# Redesigning a minibinder for a cathepsin L-like protein

The target is a cathepsin L-like protein from Eumetazoa: MIRITLLLHSIFLLGFVNSEQISQIQEHPRNNLLINHPYYPVWTNFKLKHAKSYKTKDEELLRFQVFASNHKVIEQHNIEYEAGQHSFALSLNKFADMTNAEFRQRMNGFKLPAKRKLAKSQPLKEDGMIFEMPDNVTIPDSVDWRKEGYVTKVKDQGSCGSCWAFSATGSLEGQHYKQTGKLVSLSEQNLVDCDVNGDDEGCNGGYMDGAFQYVETNKGIDTEASYPYKGRDGRCRFKSEDVGATDTGFVDIPEGNETLLEAAIATVGPVSVAIDAASFKFQFYSHGVYYDRSCSPEYLDHGVLAVGYNSTKDGKQYYIVKNSWSEDWGDDGYILMSRRKNNNCGIATMASYPFVQQ

The starting binder has 82 residues: QMTEEELDKLMMFLFKMNEELIDSDDSNDDVLEIASEELNALFDLALQFLNGDDDDDDDEGLTPEERRRRRRRRRRRRRRRR

Predicted complex (target, then binder):
């Protein structure tokens, strides 16, 4: 009531509103902008499902407006999906009250290393080995490392740009299982708090090869159980007695080479990859084979984990990709990303894995 | 910095524009996405005003360096939206 009156007074003082516009504002009181909206039942279900609460009624009204526009775009995309125009569907998820810009700022924390920015006309040559096709190996038509015990449950980075750390622990967990037969969840918080001497900046972003170098130099990474995730920058609390895994460096897949990426996934295990995840469509991905014509193969903002590859019955090729946005996002926390579609979203641009000796 | 009166004006403008987007029946998802992105800058401005006084609560338990880093990020976000 009082804020509606203040709005009308403000608009009138600024000279933007005539009497007709004031009449329109009065016909849409704040209570009616929510309760009587056709999307109100969907909004109520969304808040219950995701335990949403807002500090003020004004914030709730704004969050509802963001939700309503997101819902409209999702509805239209899914009409087109049902008509066969898209290979994937969208759904409302826990991010539906966020603008895409807000979402990218909070969630997408992959950063190109400083050397790559300076030497953009040359291949990235940090200190890693380069993956080569193994001799005398037949690459299978499909791989899914989840079925072999290499992959921990989907995790949740929260509102922290630590995707690089979750990508790194994912491939470390896989290589540790390959070496030991034990699947040990590893601490992303250890990387966020302690990998700070190079290009990695905790919740402000990083890259997976920097994490692998940290683990080598530090002589280990602690278990998730001993060093739980908090989703914010903190002091380094690493303890050598709590180490869950080690590495002795990292291996890069040659830039943009999907044939070698597939071979690495098939012969090594889960592989850390960076992608362009900036799209509205990625924010709301539900299921199906993700393809984005506007994705950049070069401007990568999100670190994830390729745990396999396959094809649909009608021949659409995809990578099986583990994300770190809980099981509530995507296909139980996973996304199927187009494969052999000209390095769509840059999935093969900066792929790597930790080197673990036999 | 936006006053409460300016916020109320922005909110009513946003409600009107969002009604037009939601009532659109002849646009594909790419057109609707572009229109929604244009509104996003205004939504972000209004949300930034409402959340601007919450910085101090988020700073509890942080080191002085972490607080300075967080404040610098928020100032850069505000500058980019001008």
């Amino acid at each position: 009531m009082i804020r509606i009156t203040l709005l009308l007074h403000s608009i009138f003082l600024l000279g933007f509103v005539n009497s007709e516009q004031i009449s329109q504002i009065q016909e849409h009181p704040r209570n009616n902008l929510l309760i009587n909206h056709p999307y109100y039942p969907v909004w109520t279900n969304f808040k219950l499902k995701h335990a949403k609460s807002y500090k003020t009624k004004d914030e709730e009204l704004l969050r509802f407006q963001v939700f309503a526009s997101n819902h409209k775009v999702i509805e239209q995309h899914n009409i087109e999906y049902e008509a066969g125009q898209h290979s994937f569907a969208l759904s409302l998820n826990k991010f539906a009250d966020m603008t895409n810009a807000e979402f990218r700022q909070r969630m997408n924390g992959f950063k190109l290393p400083a050397k790559r920015k300076l030497a953009k006309s040359q291949p990235l040559k940090e200190d890693g080995m380069i993956f080569e096709m193994p001799d005398n190996v037949t690459i299978p038509d499909s791989v899914d490392w989840r079925k072999e015990g290499y992959v921990t449950k989907v995790k949740d980075q929260g509102s922290c740009g630590s995707c690089w750390a979750f990508s790194a622990t994912g491939s470390l967990e896989g290589q540790h299982y390959k070496q030991t037969g034990k699947l040990v969840s590893l601490s992303e918080q250890n990387l966020v708090d302690c990998d700070v001497n190079g290009d990695d900046e905790g919740c402000n972003g990083g890259y997976m090869d920097g994490a692998f170098q940290y683990v080598e130099t530090n002589k280990g990474i602690d278990t998730e159980a001993s060093y739980p995730y908090k989703g914010r920058d903190g002091r380094c609390r690493f303890k050598s007695e709590d180490v869950g895994a080690t590495d002795t460096g990292f291996v890069d897949i040659p830039e943009g080479n999907e044939t070698l990426l597939e071979a690495a996934i098939a012969t090594v295990g889960p592989v850390s990859v960076a992608i362009d995840a900036a799209s509205f469509k990625f924010q709301f991905y539900s299921h199906g084979v993700y393809y984005d014509r506007s994705c950049s193969p070069e401007y990568l903002d999100h670190g994830v984990l390729a745990v396999g590859y396959n094809s649909t019955k009608d021949g659409k090729q995809y990578y099986i990709v583990k994300n770190s946005w809980s099981e509530d996002w995507g296909d139980d926390g996973y996304i199927l990303m187009s494969r052999r579609k000209n390095n769509n979203c840059g999935i093969a641009t900066m792929a790597s894995y930790p080197f673990v000796q036999q | 910095q936006m006053t409460e009166e300016e916020l109320d004006k922005l909110m009513m403008f946003l409600f009107k524009m969002n009604e037009e987007l939601i009532d659109s029946d002849d646009s594909n998802d790419d057109v609707l996405e572009i229109a929604s992105e244009e509104l996003n800058a205004l939504f972000d401005l209004a949300l930034q005003f409402l959340n601007g006084d919450d910085d101090d609560d988020d700073d509890e338990g942080l080191t002085p360096e972490e607080r300075r880093r967080r404040r610098r990020r928020r100032r850069r976000r505000r500058r980019r939206r001008r």

The binder's first two helices meet a largely helical site. Target L33, L61, L62 and V66 offer hydrophobic surface, alongside polar and charged residues such as Q65, K72, Q76 and E80. Nothing here is measured in an experiment: structures and outcomes are computed. Each round applies script-chosen changes to the incumbent, the best design so far.

## Round 1: F15I and L32D

Problem: What follows from a smaller residue at 15 and an acid at 32?

Solution: The pair is predicted to be very damaging. Binder F15 lies against target L33, L61 and Q65, and binder L32 against target K72 and Q76. The variant cannot be placed reliably, so lost hydrophobic packing is only a plausible cause.

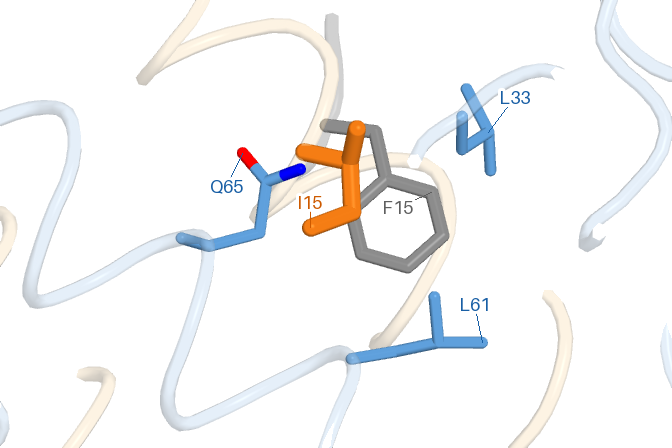
F15I overlaid on the earlier pose near target L33, L61 and Q65, with the old side chain gray, the new orange and target residues blue. Dashes in these pictures mark polar contacts in a single prediction; the text counts only contacts that most of the models share.

## Round 2: L32Y and R73G

Problem: How does a ring at 32 fare, with glycine in helix 3?

Solution: This variant ranks far lower. Tyrosine keeps leucine's partners, target K72 and Q76, while binder position 73 still grazes target N204. These contacts do not explain the drop; the ring may fit awkwardly, or glycine may loosen its helix.

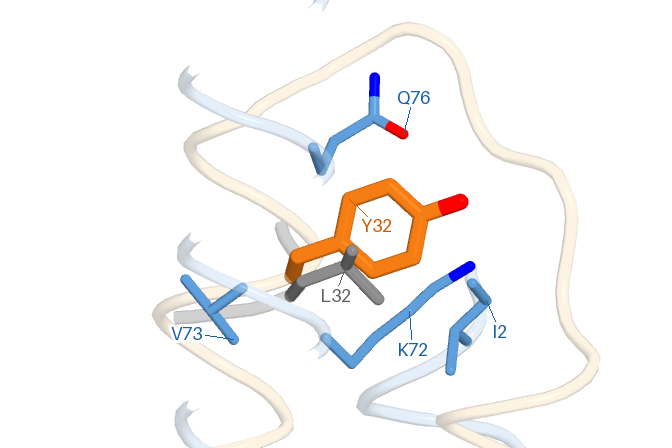
L32Y beside target K72, V73 and Q76.

## Round 3: E5P and F15M

Problem: What do proline and methionine do in helix 1?

Solution: They are predicted to be tolerated, without displacing the incumbent. Position 5 makes no lasting contact either way. Methionine retains phenylalanine's contacts with target L33, L61 and Q65, suggesting that a flexible hydrophobic chain can replace the ring.

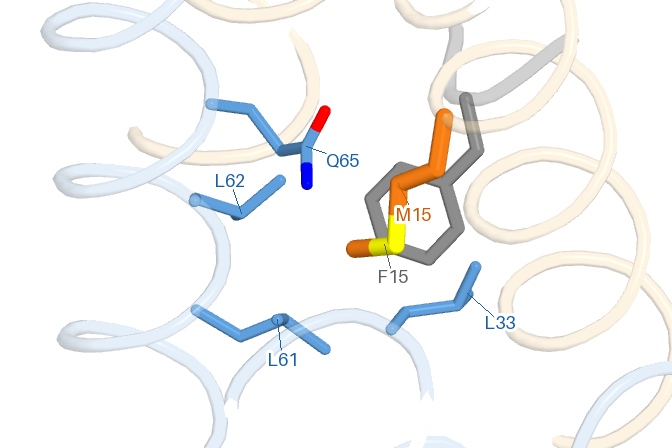
F15M among target L33, L61, L62 and Q65.

## Round 4: L21S and A46V

Problem: What if position 21 shrinks while 46 grows?

Solution: The changes are expected to hurt badly. Binder L21 rests on target S69 and K72, and binder A46 on target L62, but the variant has no dependable placement. Serine may leave a gap, or branched valine may crowd its neighbors.

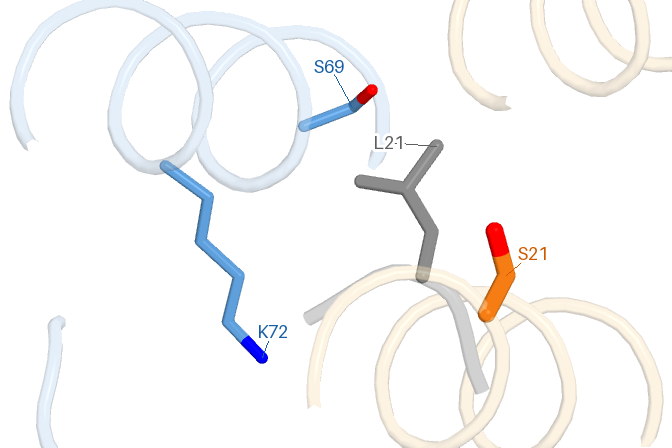
L21S near target S69 and K72.

## Round 5: D29E and L32I

Problem: Do two conservative changes in helix 2 matter?

Solution: The rank hardly moves, and the incumbent stays. Glutamate preserves hydrogen bonds to target H77 and H86, but also keeps a negative charge near target E80. Isoleucine holds target K72 and Q76 and adds V73, so the local chemistry remains similar.

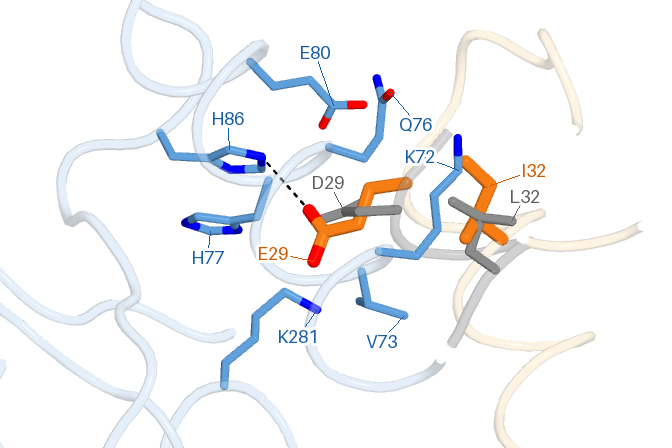
D29E and L32I with target K72, V73, Q76, H77, E80 and H86.

## Round 6: M12E and N28D

Problem: How are two extra acids received?

Solution: They are computed to be neutral and are not kept. Position 12 loses its contact with target L33, and loop residue 28 brings a like charge near target E80. A new contact between binder F15 and target R30 may compensate.

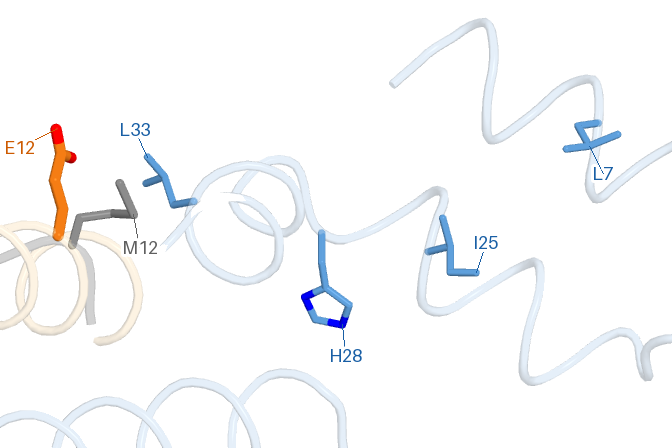
M12E near target I25, H28 and L33.

## Round 7: D8I and D25A

Problem: What happens when two acids turn hydrophobic?

Solution: The result is computed to be strongly unfavorable. Binder D8 forms a salt bridge with target R30, whereas binder D25 only brushes target K72. Losing the bridge is the likelier cause, though the variant's placement is too uncertain to tell.

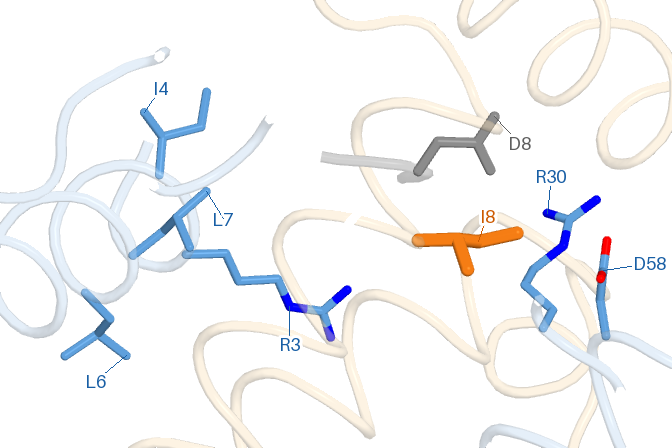
D8I with target residues including R30 and D58.

## Round 8: D54H and R69H

Problem: What does histidine do in a loop and in helix 3?

Solution: The pair ranks about level with the incumbent, which remains. The pose shifts, the salt bridge from position 54 to target K55 fades, and position 69 loses its faint contacts with target E201 and D233. Both positions appear peripheral.

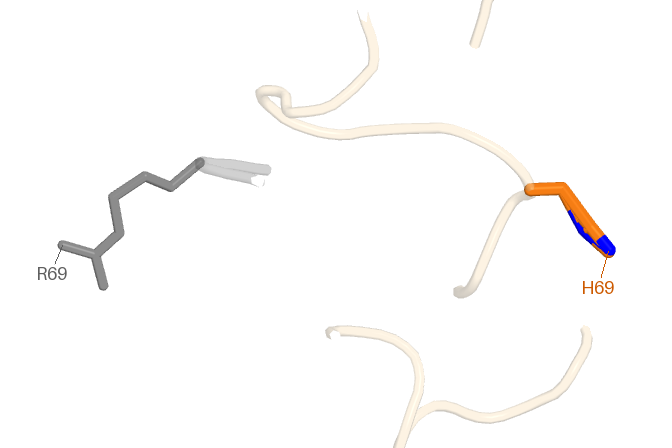
R69H, with the old binder overlaid on the new pose and no target residue close enough to draw.

## Round 9: I22Y and T63D

Problem: How do tyrosine in helix 1 and a loop aspartate fare?

Solution: They are predicted to be severely damaging. Binder I22 nestles against target H37, Y39 and A68. In a shifted pose, tyrosine meets target P38 and Y39, suggesting it is too bulky for the original spot. Position 63 loses only a glancing contact with target R235.

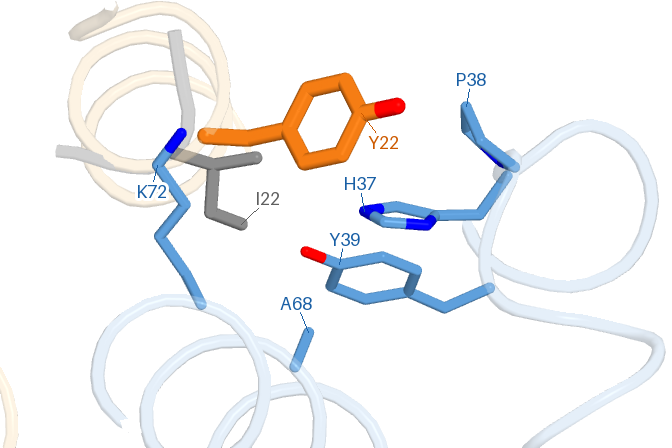
I22Y among target H37, P38, Y39, A68 and K72.

## Round 10: D30E and F43Y

Problem: What comes of a longer acid and an added hydroxyl in helix 2?

Solution: The pair is predicted to be advantageous, giving a new incumbent. Tyrosine keeps phenylalanine's contacts with target Q65 and V66 and reaches L62, while position 30 loses salt bridges to target K281 and R293. Broader packing may outweigh that loss, but neither change is tested alone.

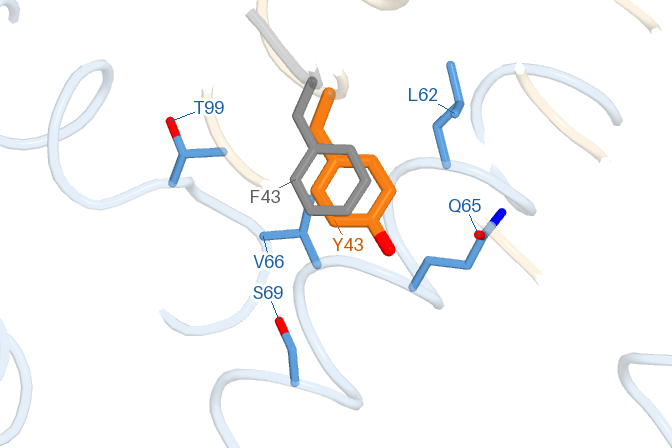
F43Y beside target L62, Q65 and V66.

## Round 11: L14I and M17Q

Problem: How does helix 1 take isoleucine and glutamine?

Solution: The variant ranks lower. The pose moves and position 14 meets target Q65 more fully, while 17 has no lasting contact before or after. Binder F13 loses target I25, and binder F15 its backbone hydrogen bond to target Q65, which may outweigh the local gain.

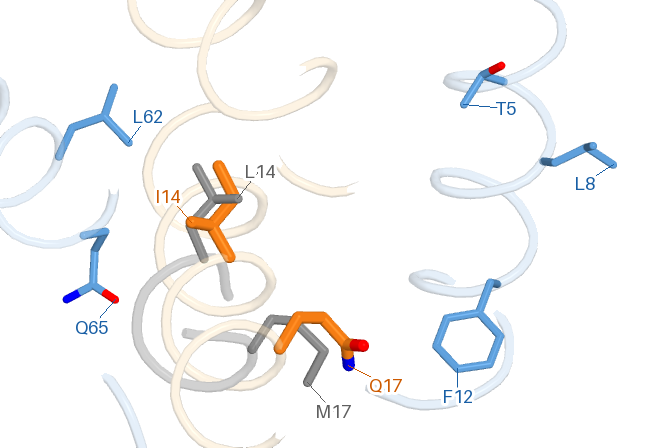
L14I and M17Q near target T5, L8, F12, L62 and Q65.

## Round 12: L7F and D29G

Problem: What if position 7 gains a ring and 29 loses its side chain?

Solution: These changes are expected to help, and both join the incumbent. In an adjusted pose, phenylalanine reaches target D58 and L62, where leucine had no stable partner. Glycine gives up hydrogen bonds to target H77 and H86 but keeps the backbone bond to target E80, without the like charge. Added packing, reduced repulsion or both could be responsible.

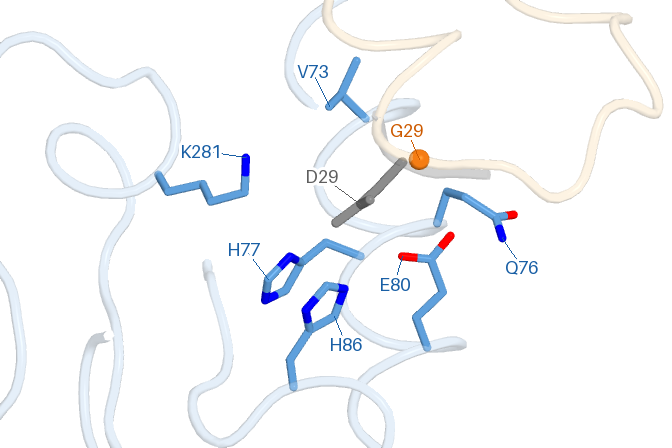
D29G near target Q76, H77, E80 and H86.

## Round 13: L45E and R72Q

Problem: What follows from adding an acid to helix 2 and removing a charge from helix 3?

Solution: The combination is computed to be unfavorable. Neither position holds the target before or after, yet the pose shifts and binder F13, M17 and E20 lose target I11, L7 and I4, respectively. The effect seems indirect, perhaps through the binder's own fold.

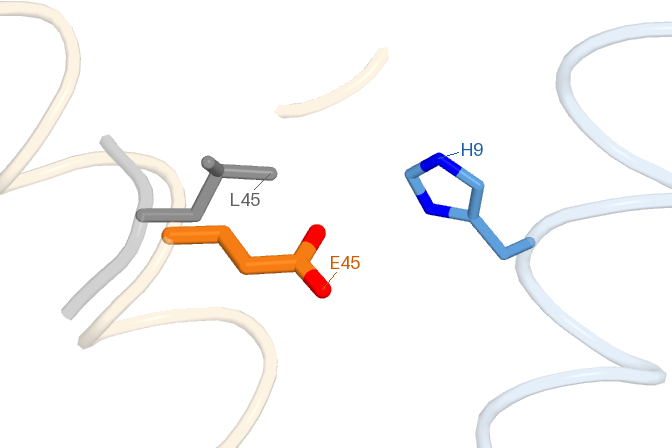
L45E near target H9.

## Round 14: I22F and E65S

Problem: How does phenylalanine fare at 22, with serine in helix 3?

Solution: This design ranks below the incumbent. As the pose shifts, the ring keeps target H37 and Y39 and adds P38, but stops packing against target A68 and K72. Binder position 65 has no lasting contact either way. As with tyrosine, excess bulk at 22 is a reasonable inference.

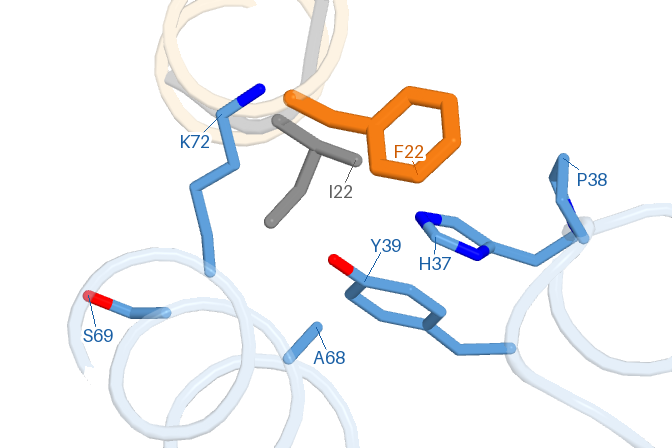
I22F among target H37, P38, Y39, A68 and K72.

## Round 15: S36F and D54R

Problem: What do a ring at 36 and a charge reversal at 54 bring?

Solution: They are predicted to be tolerated but are not carried forward. Position 36 trades a hydrogen bond to target S69 for packing against target S69, N70, V73 and F280, while 54 stays unengaged. Losses elsewhere, including binder F7's contact with target L62, may cancel the gain.

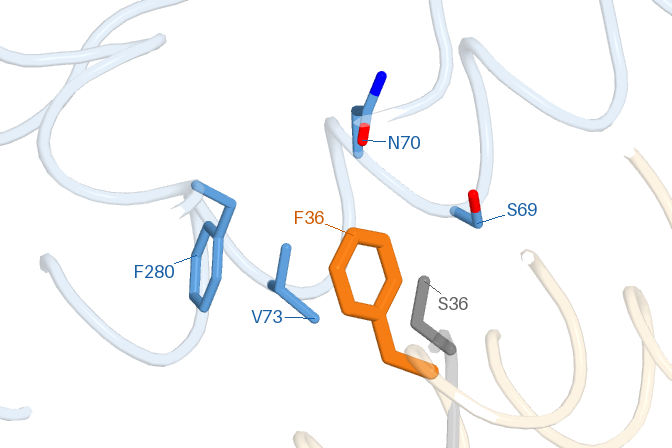
S36F with target S69, N70, V73 and F280.

## Round 16: N18F and S36F

Problem: What if that ring is paired with another at 18?

Solution: Together they rank far lower. Binder N18 hydrogen-bonds to the backbone of target Q65; phenylalanine cannot, and lies against target H37, Q65 and A68 in a shifted pose. Binder F36 repeats its previous contacts, so suspicion falls on N18F or on the two rings together.

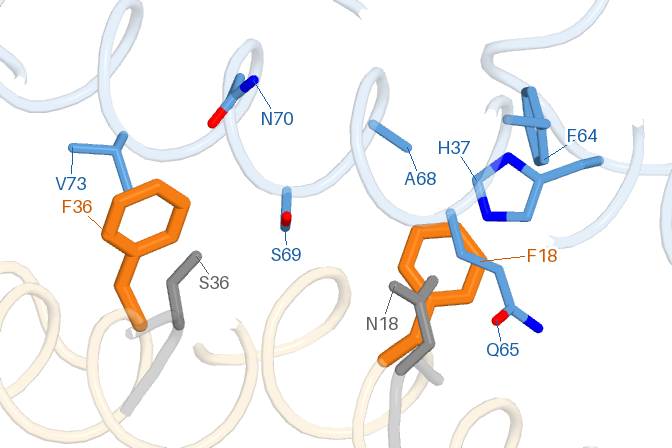
N18F and S36F with target H37, Q65, A68, S69, N70 and V73.

## The design with L7F, D29G, D30E and F43Y

The best design comes from round 12 and ranks far above the start, with a confidently predicted interface. In this model, binder E30 forms a salt bridge with target R293.

Its sequence is: QMTEEEFDKLMMFLFKMNEELIDSDDSNGEVLEIASEELNALYDLALQFLNGDDDDDDDEGLTPEERRRRRRRRRRRRRRRR

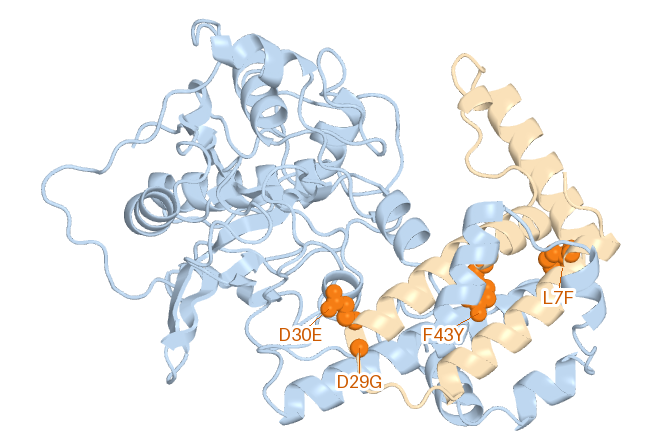
The final complex, with the target pale blue, the binder pale orange and the changed side chains as orange spheres.

## What this target wants

The predictions favor hydrophobic coverage around target L62, supplied by binder F7, M11, A46, L47 and L50, with binder Y43 against target Q65 and V66. Binder position 15 accepts phenylalanine or methionine, 32 accepts leucine or isoleucine, and 21 and 22 do best with their original leucine and isoleucine.

The favored polar links join binder D8 to target R30, binder N18 to the backbone of target Q65, and the backbone of binder G29 to target E80.

Since every change comes paired, individual lessons remain inferences. The predictions discourage rings at binder positions 18, 22 and 32, an acid at 32, serine at 21 and loss of the acid at 8. They also favor caution away from the interface, where changes can still shift the pose.